Designing a nanobody against a Myrmicinae Tudor domain-containing protein

The target, a Tudor domain-containing protein from Myrmicinae ants: MEIQAINTRQLSRGPLNIKIIKVISPTYFWVHLNPTRRYLEELLEDLTRRMTRKGRLLRHNPDHVIPNELVAVCEGRMWQRGIVVQRERGNMVTVALRDWGRIIRRPISDMHLLEDQFRELRWQAIPYGLAHICPVGLRTRWPRRSRELTRLLLERREGWMRILVSITDKAAVVTLELKRESEDEMSSLKDLLISMGCAQHIDEKIMSTLPGII

The starting nanobody: QVQLQESGGGLVQAGGSLRLSCAASGRTYLIYGLGWFRQAPGKEREFVAAILVVNGETKYVDSVKGRFTISRDNSKNTVYLEMNSLKPEDTAVYYCGASKTWDEITTDPSQYDYWGQGTQVTVSS

This is the structural model for those sequences.
């Protein structure tokens, strides 16, 4: 049984209340939808209780820990849902925590079976990017300073997001209004990056044809 | 699974107000749509109002627009129906329904996955 992502084409184009949980670049960051953030908390609490009681019986067969395999894995005091990205040297596994937009590395022996009942909730982290902006020269990577500045300004912030264009079923470009800041501050970040020579403006037609930029 | 429990029904004079509550318990993280339906004696269960969890979008049947308000408390897994300016034709058993459909509000009772037991609302003339 596969875990489905939230389809951004089906989300409202009106304001969405969100929390920014992980920032990679101005055009690549992950959010949770605030109205359903407790759904993930409740699911992970249930998973943690289940794994505390029965986890020893749910260890994964190492031979079946292959790319795209769904797993349960412990991080700190909580069990998480993950998807295997790849096996590494030394019996290590790279696992994507798709509810958080994060990647972790763990020994293969830490991989456990994710029971079907924990697969029904869609992946809760949704990747997005700021509208109307790209790296100078249409490069595929943002400069390190642009990424670090964006992380400083956006990470862990709450606000309102409006989807302008869905690029794929799993990603979209957005405008943001942060909880303690107006939409003008988001325009100021865009203007700042452009004035620093780190970004250039793009119109809506070009924006809808570009692949995700990291 | 998911269990739904309605409360707040009763007898009220025309022009009066009631507030219905629906508390959800169990695997509530499967629920994205919450709605109120009503059924008068000898009639089919009909849509009243619904709210979509992900964005707070609401929908109402025309006969209650401006009089009824649906709202949700995320922290308590509870949906409310505030009913004002009640009329005798609002008399019915009111049912809370929950739907796994995450991206749209449905008015079709057959598209709701879980139901409460109902609460009686009686509006005297």
């Amino acid at each position: 049984m596969e875990i489905q992502a939230i389809n951004t084409r089906q989300l409202s184009r009106g304001p969405l209340n969100i929390k920014i949980i992980k920032v990679i670049s101005p055009t690549y960051f992950w959010v949770h939808l605030n109205p359903t953030r407790r759904y993930l908390e409740e699911l992970l609490e249930d998973l943690t209780r289940r794994m505390t009681r029965k986890g020893r019986l749910l260890r994964h067969n190492p031979d079946h820990v292959i790319p795209n395999e769904l797993v349960a894995v412990c991080e700190g005091r909580m069990w998480q849902r993950g998807i295997v990205v790849q096996r590494e040297r030394g019996n290590m596994v790279t696992v994507a925590l798709r509810d958080w937009g994060r990647i972790i590395r763990r020994p293969i022996s830490d991989m456990h079976l994710l029971e079907d009942q924990f697969r029904e909730l869609r992946w809760q982290a949704i990747p997005y990017g700021l509208a109307h902006i790209c790296p100078v020269g249409l490069r595929t990577r943002w400069p390190r300073r642009s990424r670090e500045l964006t992380r400083l300004l956006l990470e862990r912030r709450e606000g309102w997001m409006r989807i302008l264009v869905s690029i794929t079923d799993k990603a979209a470009v957005v405008t943001l209004e942060l909880k303690r800041e107006s939409e003008d501050e988001m325009s100021s970040l865009k203007d700042l990056l452009i004035s620093m020579g780190c970004a250039q403006h793009i119109d809506e037609k070009i924006m809808s044809t570009l692949p995700g930029i990291i | 699974q998911v269990q739904l429990q309605e409360s707040g029904g009763g007898l009220v004079q025309a022009g009066g107000s009631l507030r219905l509550s629906c508390a959800a318990s169990g695997r509530t993280y499967l629920i994205y749509g919450l709605g109120w339906f009503r059924q008068a004696p000898g009639k089919e269960r009909e849509f009243v109002a619904a709210i979509l969890v992900v964005n707070g979008e609401t929908k109402y049947v025309d006969s209650v627009k401006g009089r009824f308000t649906i709202s949700r408390d995320n922290s308590k897994n509870t949906v409310y129906l505030e009913m004002n300016s009640l009329k005798p034709e609002d008399t019915a058993v009111y049912y809370c329904g929950a739907s796994k459909t995450w991206d749209e509000i449905t008015t079709d009772p057959s598209q709701y996955d879980y139901w409460g037991q109902g609460t009686q609302v009686t509006v005297s003339s």

The target site combines helix residues (Q10, R38, Y39, E42, L43, D46, Q117), strand residues (L16, L33) and loop residues (I6, N7, L11, S12, N34, P35, T36, E120, L121, R122). Numbering runs sequentially along each chain, not by an antibody scheme.

All structures and binding outcomes here are computed, and none has been measured. Each round makes substitutions in the running best, initially the starting nanobody, which has no reliably modelled binding position.

Problem: Assume Y29S+Y32M were introduced in CDR1. Is binding predicted to drop?

Solution: Yes, it is predicted to drop. Two aromatic rings are removed, but neither design docks reliably, so contacts cannot explain the result. The starting design stays.

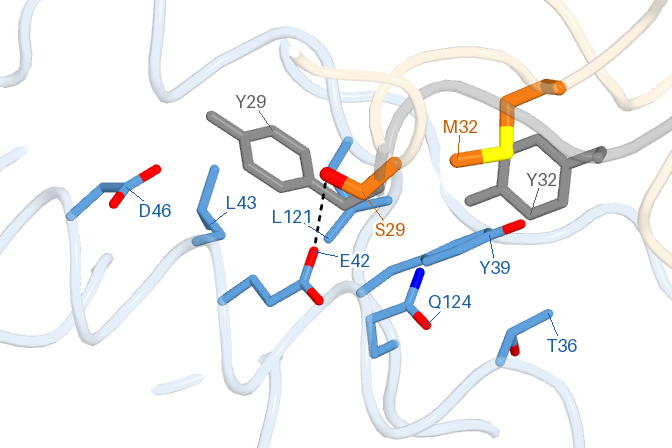
Y29S+Y32M near target Y39, E42, L43 and D46, with old side chains gray, new ones orange and target residues blue. The close-ups each come from a single predicted structure, whose polar contacts are dashed; the text counts only contacts that most of the models share.

Problem: Is the CDR2 variant V53G a stronger binder?

Solution: No, it is predicted to be weaker and is dropped. Glycine removes a hydrophobic side chain and adds flexibility, but with placement still uncertain, the cause is unknown.

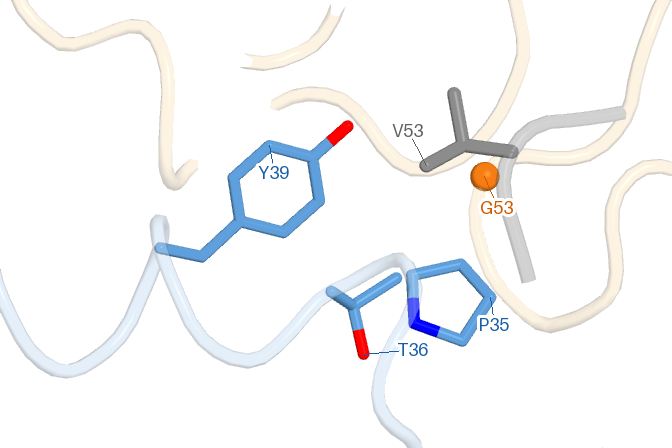
V53G beside target P35, T36 and Y39.

Problem: Is Y29I+W102E, in CDR1 and CDR3, neutral for binding?

Solution: No, it is predicted to be detrimental. Two aromatics give way to a branched side chain and an acid, again without a dependable structure to interpret. Neither is kept.

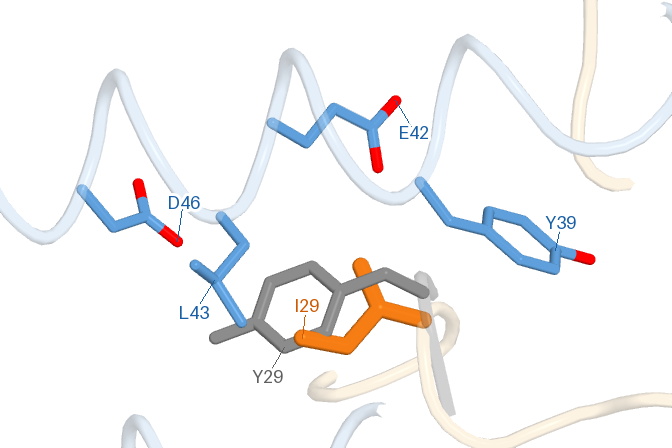
Y29I beside target Y39, E42, L43 and D46.

Problem: Say whether Y32H+N55D, in CDR1 and CDR2, hurts or helps binding.

Solution: It helps, by prediction, and becomes the running best. The nanobody now takes up a defined position, with H32 against target Y39 and D55 against target S12. A smaller ring and an added negative charge arrive together, so neither earns the credit alone.

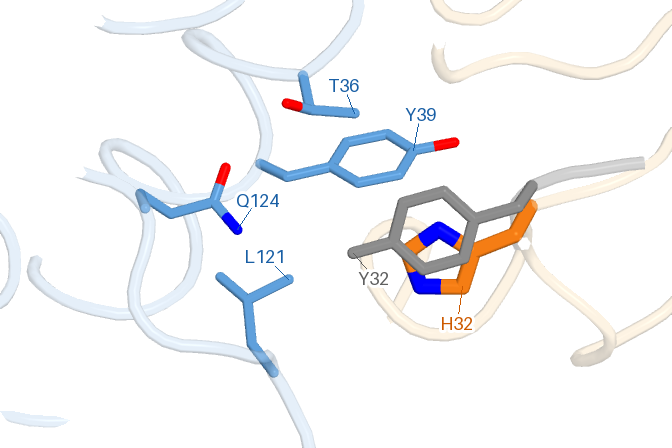
Y32H among target T36, Y39, L121 and Q124.

Problem: Does Y29V+D103H, in CDR1 and CDR3, compromise recognition of the target?

Solution: Yes, predicted recognition suffers badly, and the pair is dropped. Binder Y29 lies along target Y39, E42 and L43 and hydrogen-bonds to D46, while binder D103 hydrogen-bonds to target Q10. The variant no longer docks reliably, perhaps because valine lacks tyrosine's reach and hydroxyl, or because histidine replaces an acid.

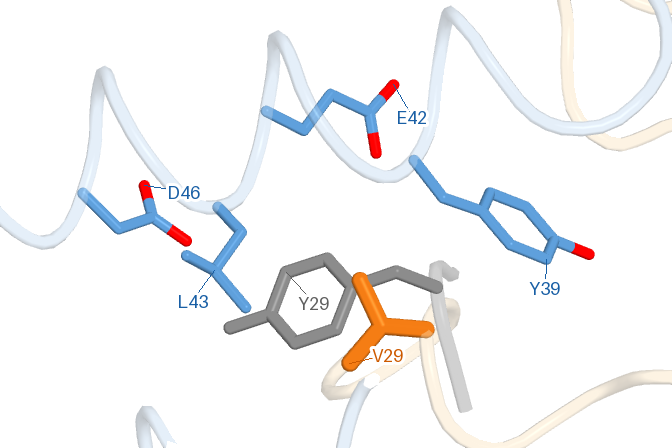
Y29V beside target Y39, E42, L43 and D46.

Problem: Say what I31K+D55E, in CDR1 and CDR2, does to the interaction.

Solution: It is predicted to loosen it greatly and is discarded. Binder I31 makes a backbone hydrogen bond to target Y39, and D55 rests against target S12; afterwards, placement is uncertain. Glutamate keeps the charge but may be too long, or lysine may unsettle CDR1.

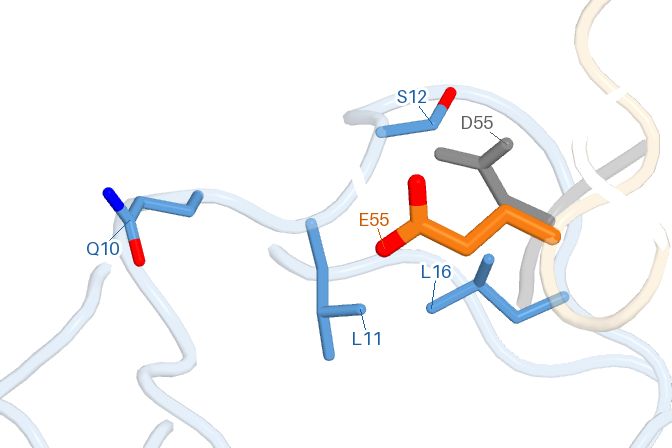
D55E near target Q10, L11, S12 and L16, with the variant overlaid on the earlier design's pose.

Problem: Assume Y29F+L30M were introduced in CDR1. Is binding predicted to drop?

Solution: Yes, it is predicted to drop sharply, so the running best stands. Both substitutions look conservative, yet the defined binding position vanishes. Phenylalanine lacks the hydroxyl that can bond to target D46, a plausible cause, though methionine also replaces the leucine touching target E120.

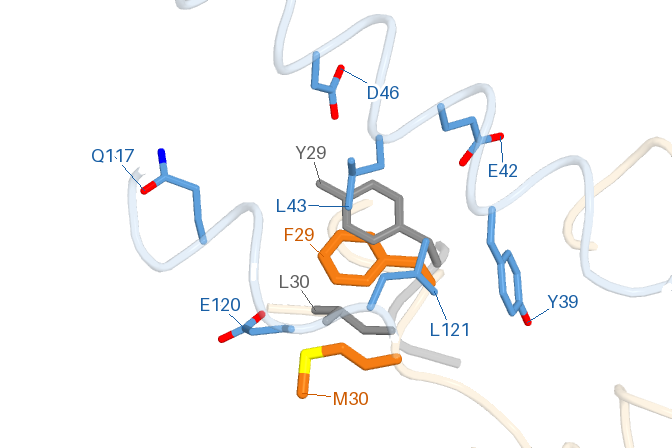
Y29F+L30M near target Y39, E42, L43, D46 and E120.

Problem: Is the V54I+W102Q variant, altered in CDR2 and CDR3, a stronger binder?

Solution: Yes, it is predicted to be stronger and becomes the running best. Where V54 touches only target L11, the larger I54 also reaches I6 and L33, suiting this hydrophobic patch. Q102 gives up tryptophan's contacts with target I6, N7 and Q10 but adds a hydrogen bond to R122. Binder D103 trades its hydrogen bond to target Q10 for a salt bridge with R122, and binder E57 meets target S12. Either substitution could drive the gain.

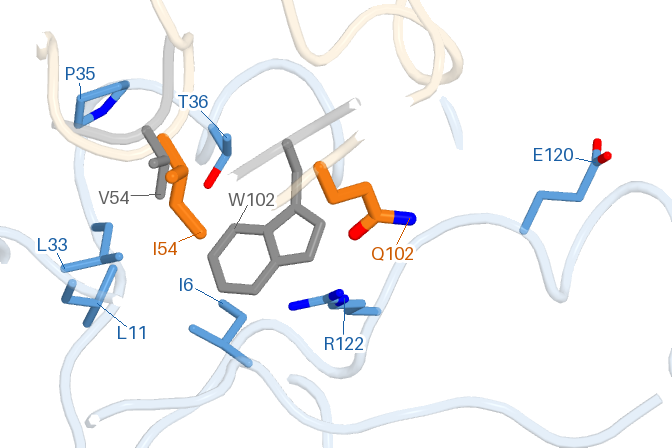
W102Q+V54I among target I6, L11, L33 and R122.

Problem: Is R27F+I31L, in CDR1, neutral for binding?

Solution: No, it is predicted to be detrimental and is dropped. Binder R27 forms a salt bridge with target E120 and a hydrogen bond to the Q117 backbone, whereas F27 only grazes target D46. L31 keeps the backbone bond to target Y39, so losing arginine is the likelier cause.

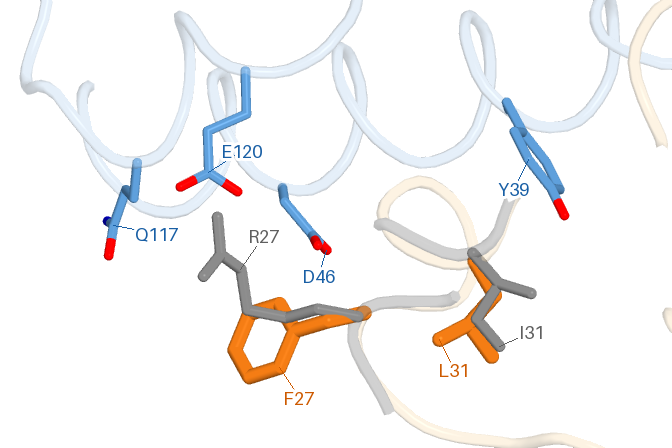
R27F+I31L near target Y39, D46, Q117 and E120.

Problem: Say whether L30N+I31L+D55N, in CDR1 and CDR2, hurts or helps binding.

Solution: It hurts considerably in the prediction and is discarded. N30 turns leucine's contact with target E120 into a hydrogen bond, and L31 keeps its backbone bond. But N55 loses aspartate's hydrogen bond to the target S12 backbone, binder E57 leaves S12, and binder Y29 loses its bond to target D46. These losses apparently outweigh the new bond.

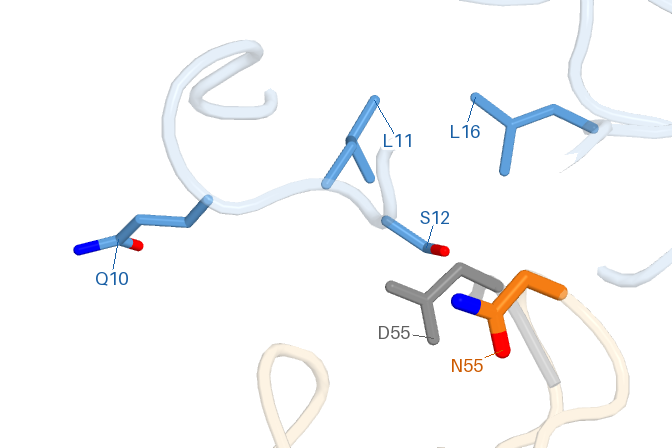
D55N beside target Q10, L11, S12 and L16.

Problem: Does R27E+D103E, in CDR1 and CDR3, compromise recognition?

Solution: Yes, severely, according to the prediction, and neither is kept. Binder R27 and D103 form salt bridges with target E120 and R122 respectively, while the variant cannot be placed reliably. E27 probably repels E120, and the longer E103 may fit poorly.

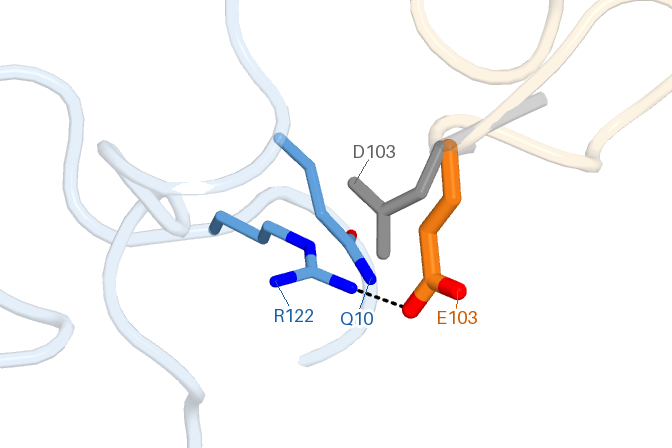
D103E beside target Q10 and R122.

Problem: Say what L52R, in CDR2, does to the interaction.

Solution: It is predicted to tighten it, giving a new running best. Leucine has no persistent target contact, whereas the long arginine hydrogen-bonds to the backbone of target Q10. This lone substitution earns the credit, probably through that bond.

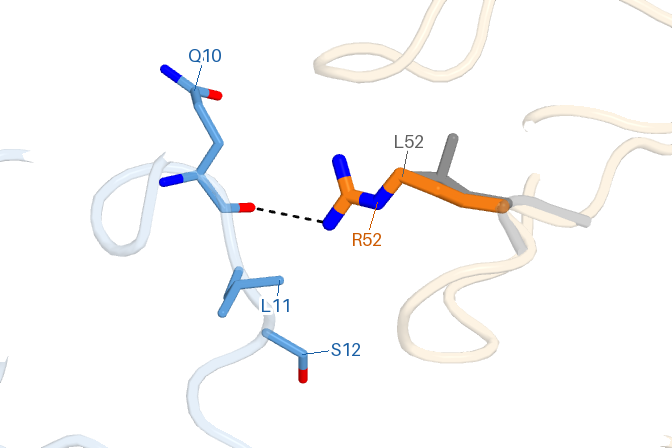
L52R beside target Q10, L11 and S12.

Problem: Assume I31T+H32M+T106V were introduced in CDR1 and CDR3. Is binding predicted to drop?

Solution: No, it is predicted to rise, and this becomes the running best. T31 keeps the backbone bond to target Y39 and adds another hydrogen bond, as its hydroxyl allows. M32 leans on Y39 as histidine did. Binder V53 gains target P35, and framework R72 now touches and hydrogen-bonds to Y39. Position 106 has no lasting contact either way. A closer fit around Y39 may explain the shared gain.

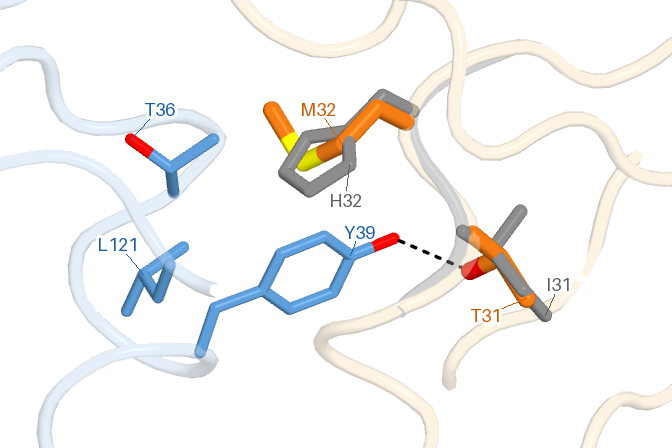
H32M+I31T around target T36, Y39 and L121.

Problem: Is the Y29R+D55G variant, altered in CDR1 and CDR2, a stronger binder?

Solution: No, it is predicted to be far weaker and is dropped. R29 still touches target Y39 and L43 and forms a salt bridge with D46, but binder R27 loses its bonds to target Q117 and E120. G55 merely brushes target S12 and L16, forfeiting aspartate's L11 contact and bond to the S12 backbone, and binder E57 loses its S12 hydrogen bond. The new salt bridge seemingly cannot compensate.

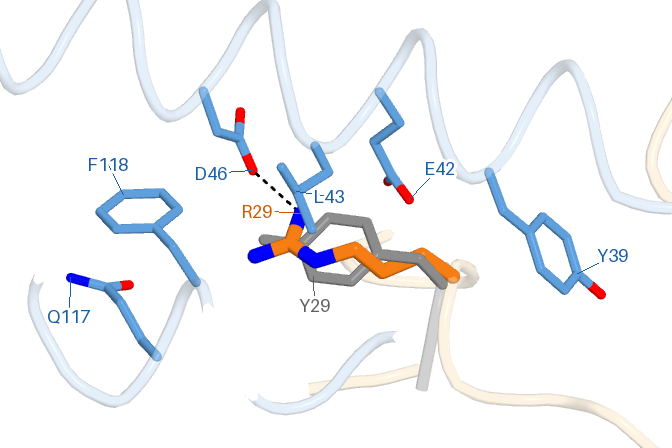
Y29R beside target Y39, E42, L43 and D46.

Problem: Is I54R+D55N+Q102D, in CDR2 and CDR3, neutral for binding?

Solution: No, it is predicted to be highly detrimental and is discarded. R54 keeps contact with target I6, L11 and L33 and hydrogen-bonds to T36, but brings charge to a hydrophobic patch. N55 loses the bond to the target S12 backbone, and D102 scarcely reaches target R122 despite its opposite charge. Binder V53 and E57 also lose target P35 and S12. Any of the substitutions may contribute.

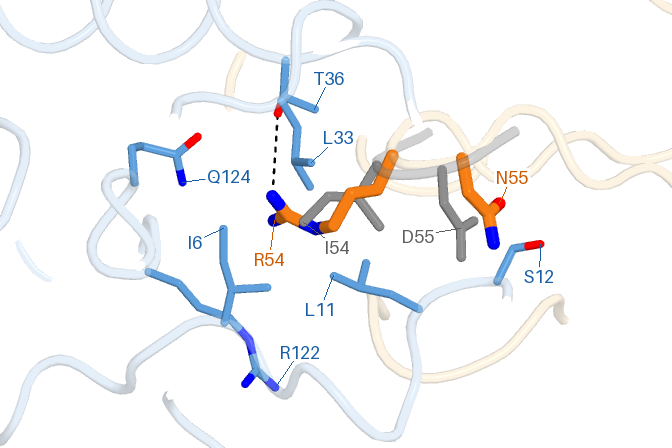
I54R+D55N near target I6, L11, S12, L33 and T36.

The best design overall carries I31T+Y32M+L52R+V54I+N55D+W102Q+T106V. It has a confidently modelled interface and is predicted to bind far better than the start: QVQLQESGGGLVQAGGSLRLSCAASGRTYLTMGLGWFRQAPGKEREFVAAIRVIDGETKYVDSVKGRFTISRDNSKNTVYLEMNSLKPEDTAVYYCGASKTQDEIVTDPSQYDYWGQGTQVTVSS

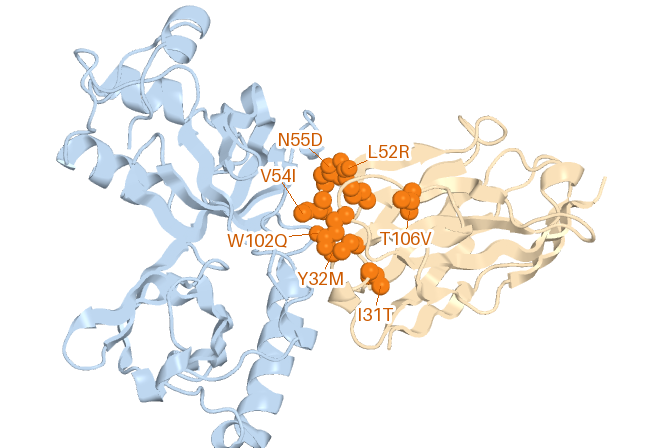
The whole final complex, with the target pale blue, the binder pale orange and side chains that differ from the start as orange spheres.

The predictions favor a binder that surrounds target Y39 with Y29, T31, M32, V53 and framework R72, while T28 and N77 hydrogen-bond to target E42. In CDR2 they favor a long hydrogen-bond donor at 52 for the target Q10 backbone, a branched hydrophobic residue at 54 for target I6, L11 and L33, and acids at 55 and 57 for target S12. Charges pair up, with binder R27 and K100 facing target E120, and binder D103 facing target R122, which Q102 also touches.

They disfavor replacing binder Y29, R27 or D103, or moving away from aspartate at 55, even conservatively, although each of these was tested only alongside other substitutions. A new hydrogen bond or salt bridge appears a poor trade when existing contacts loosen with it.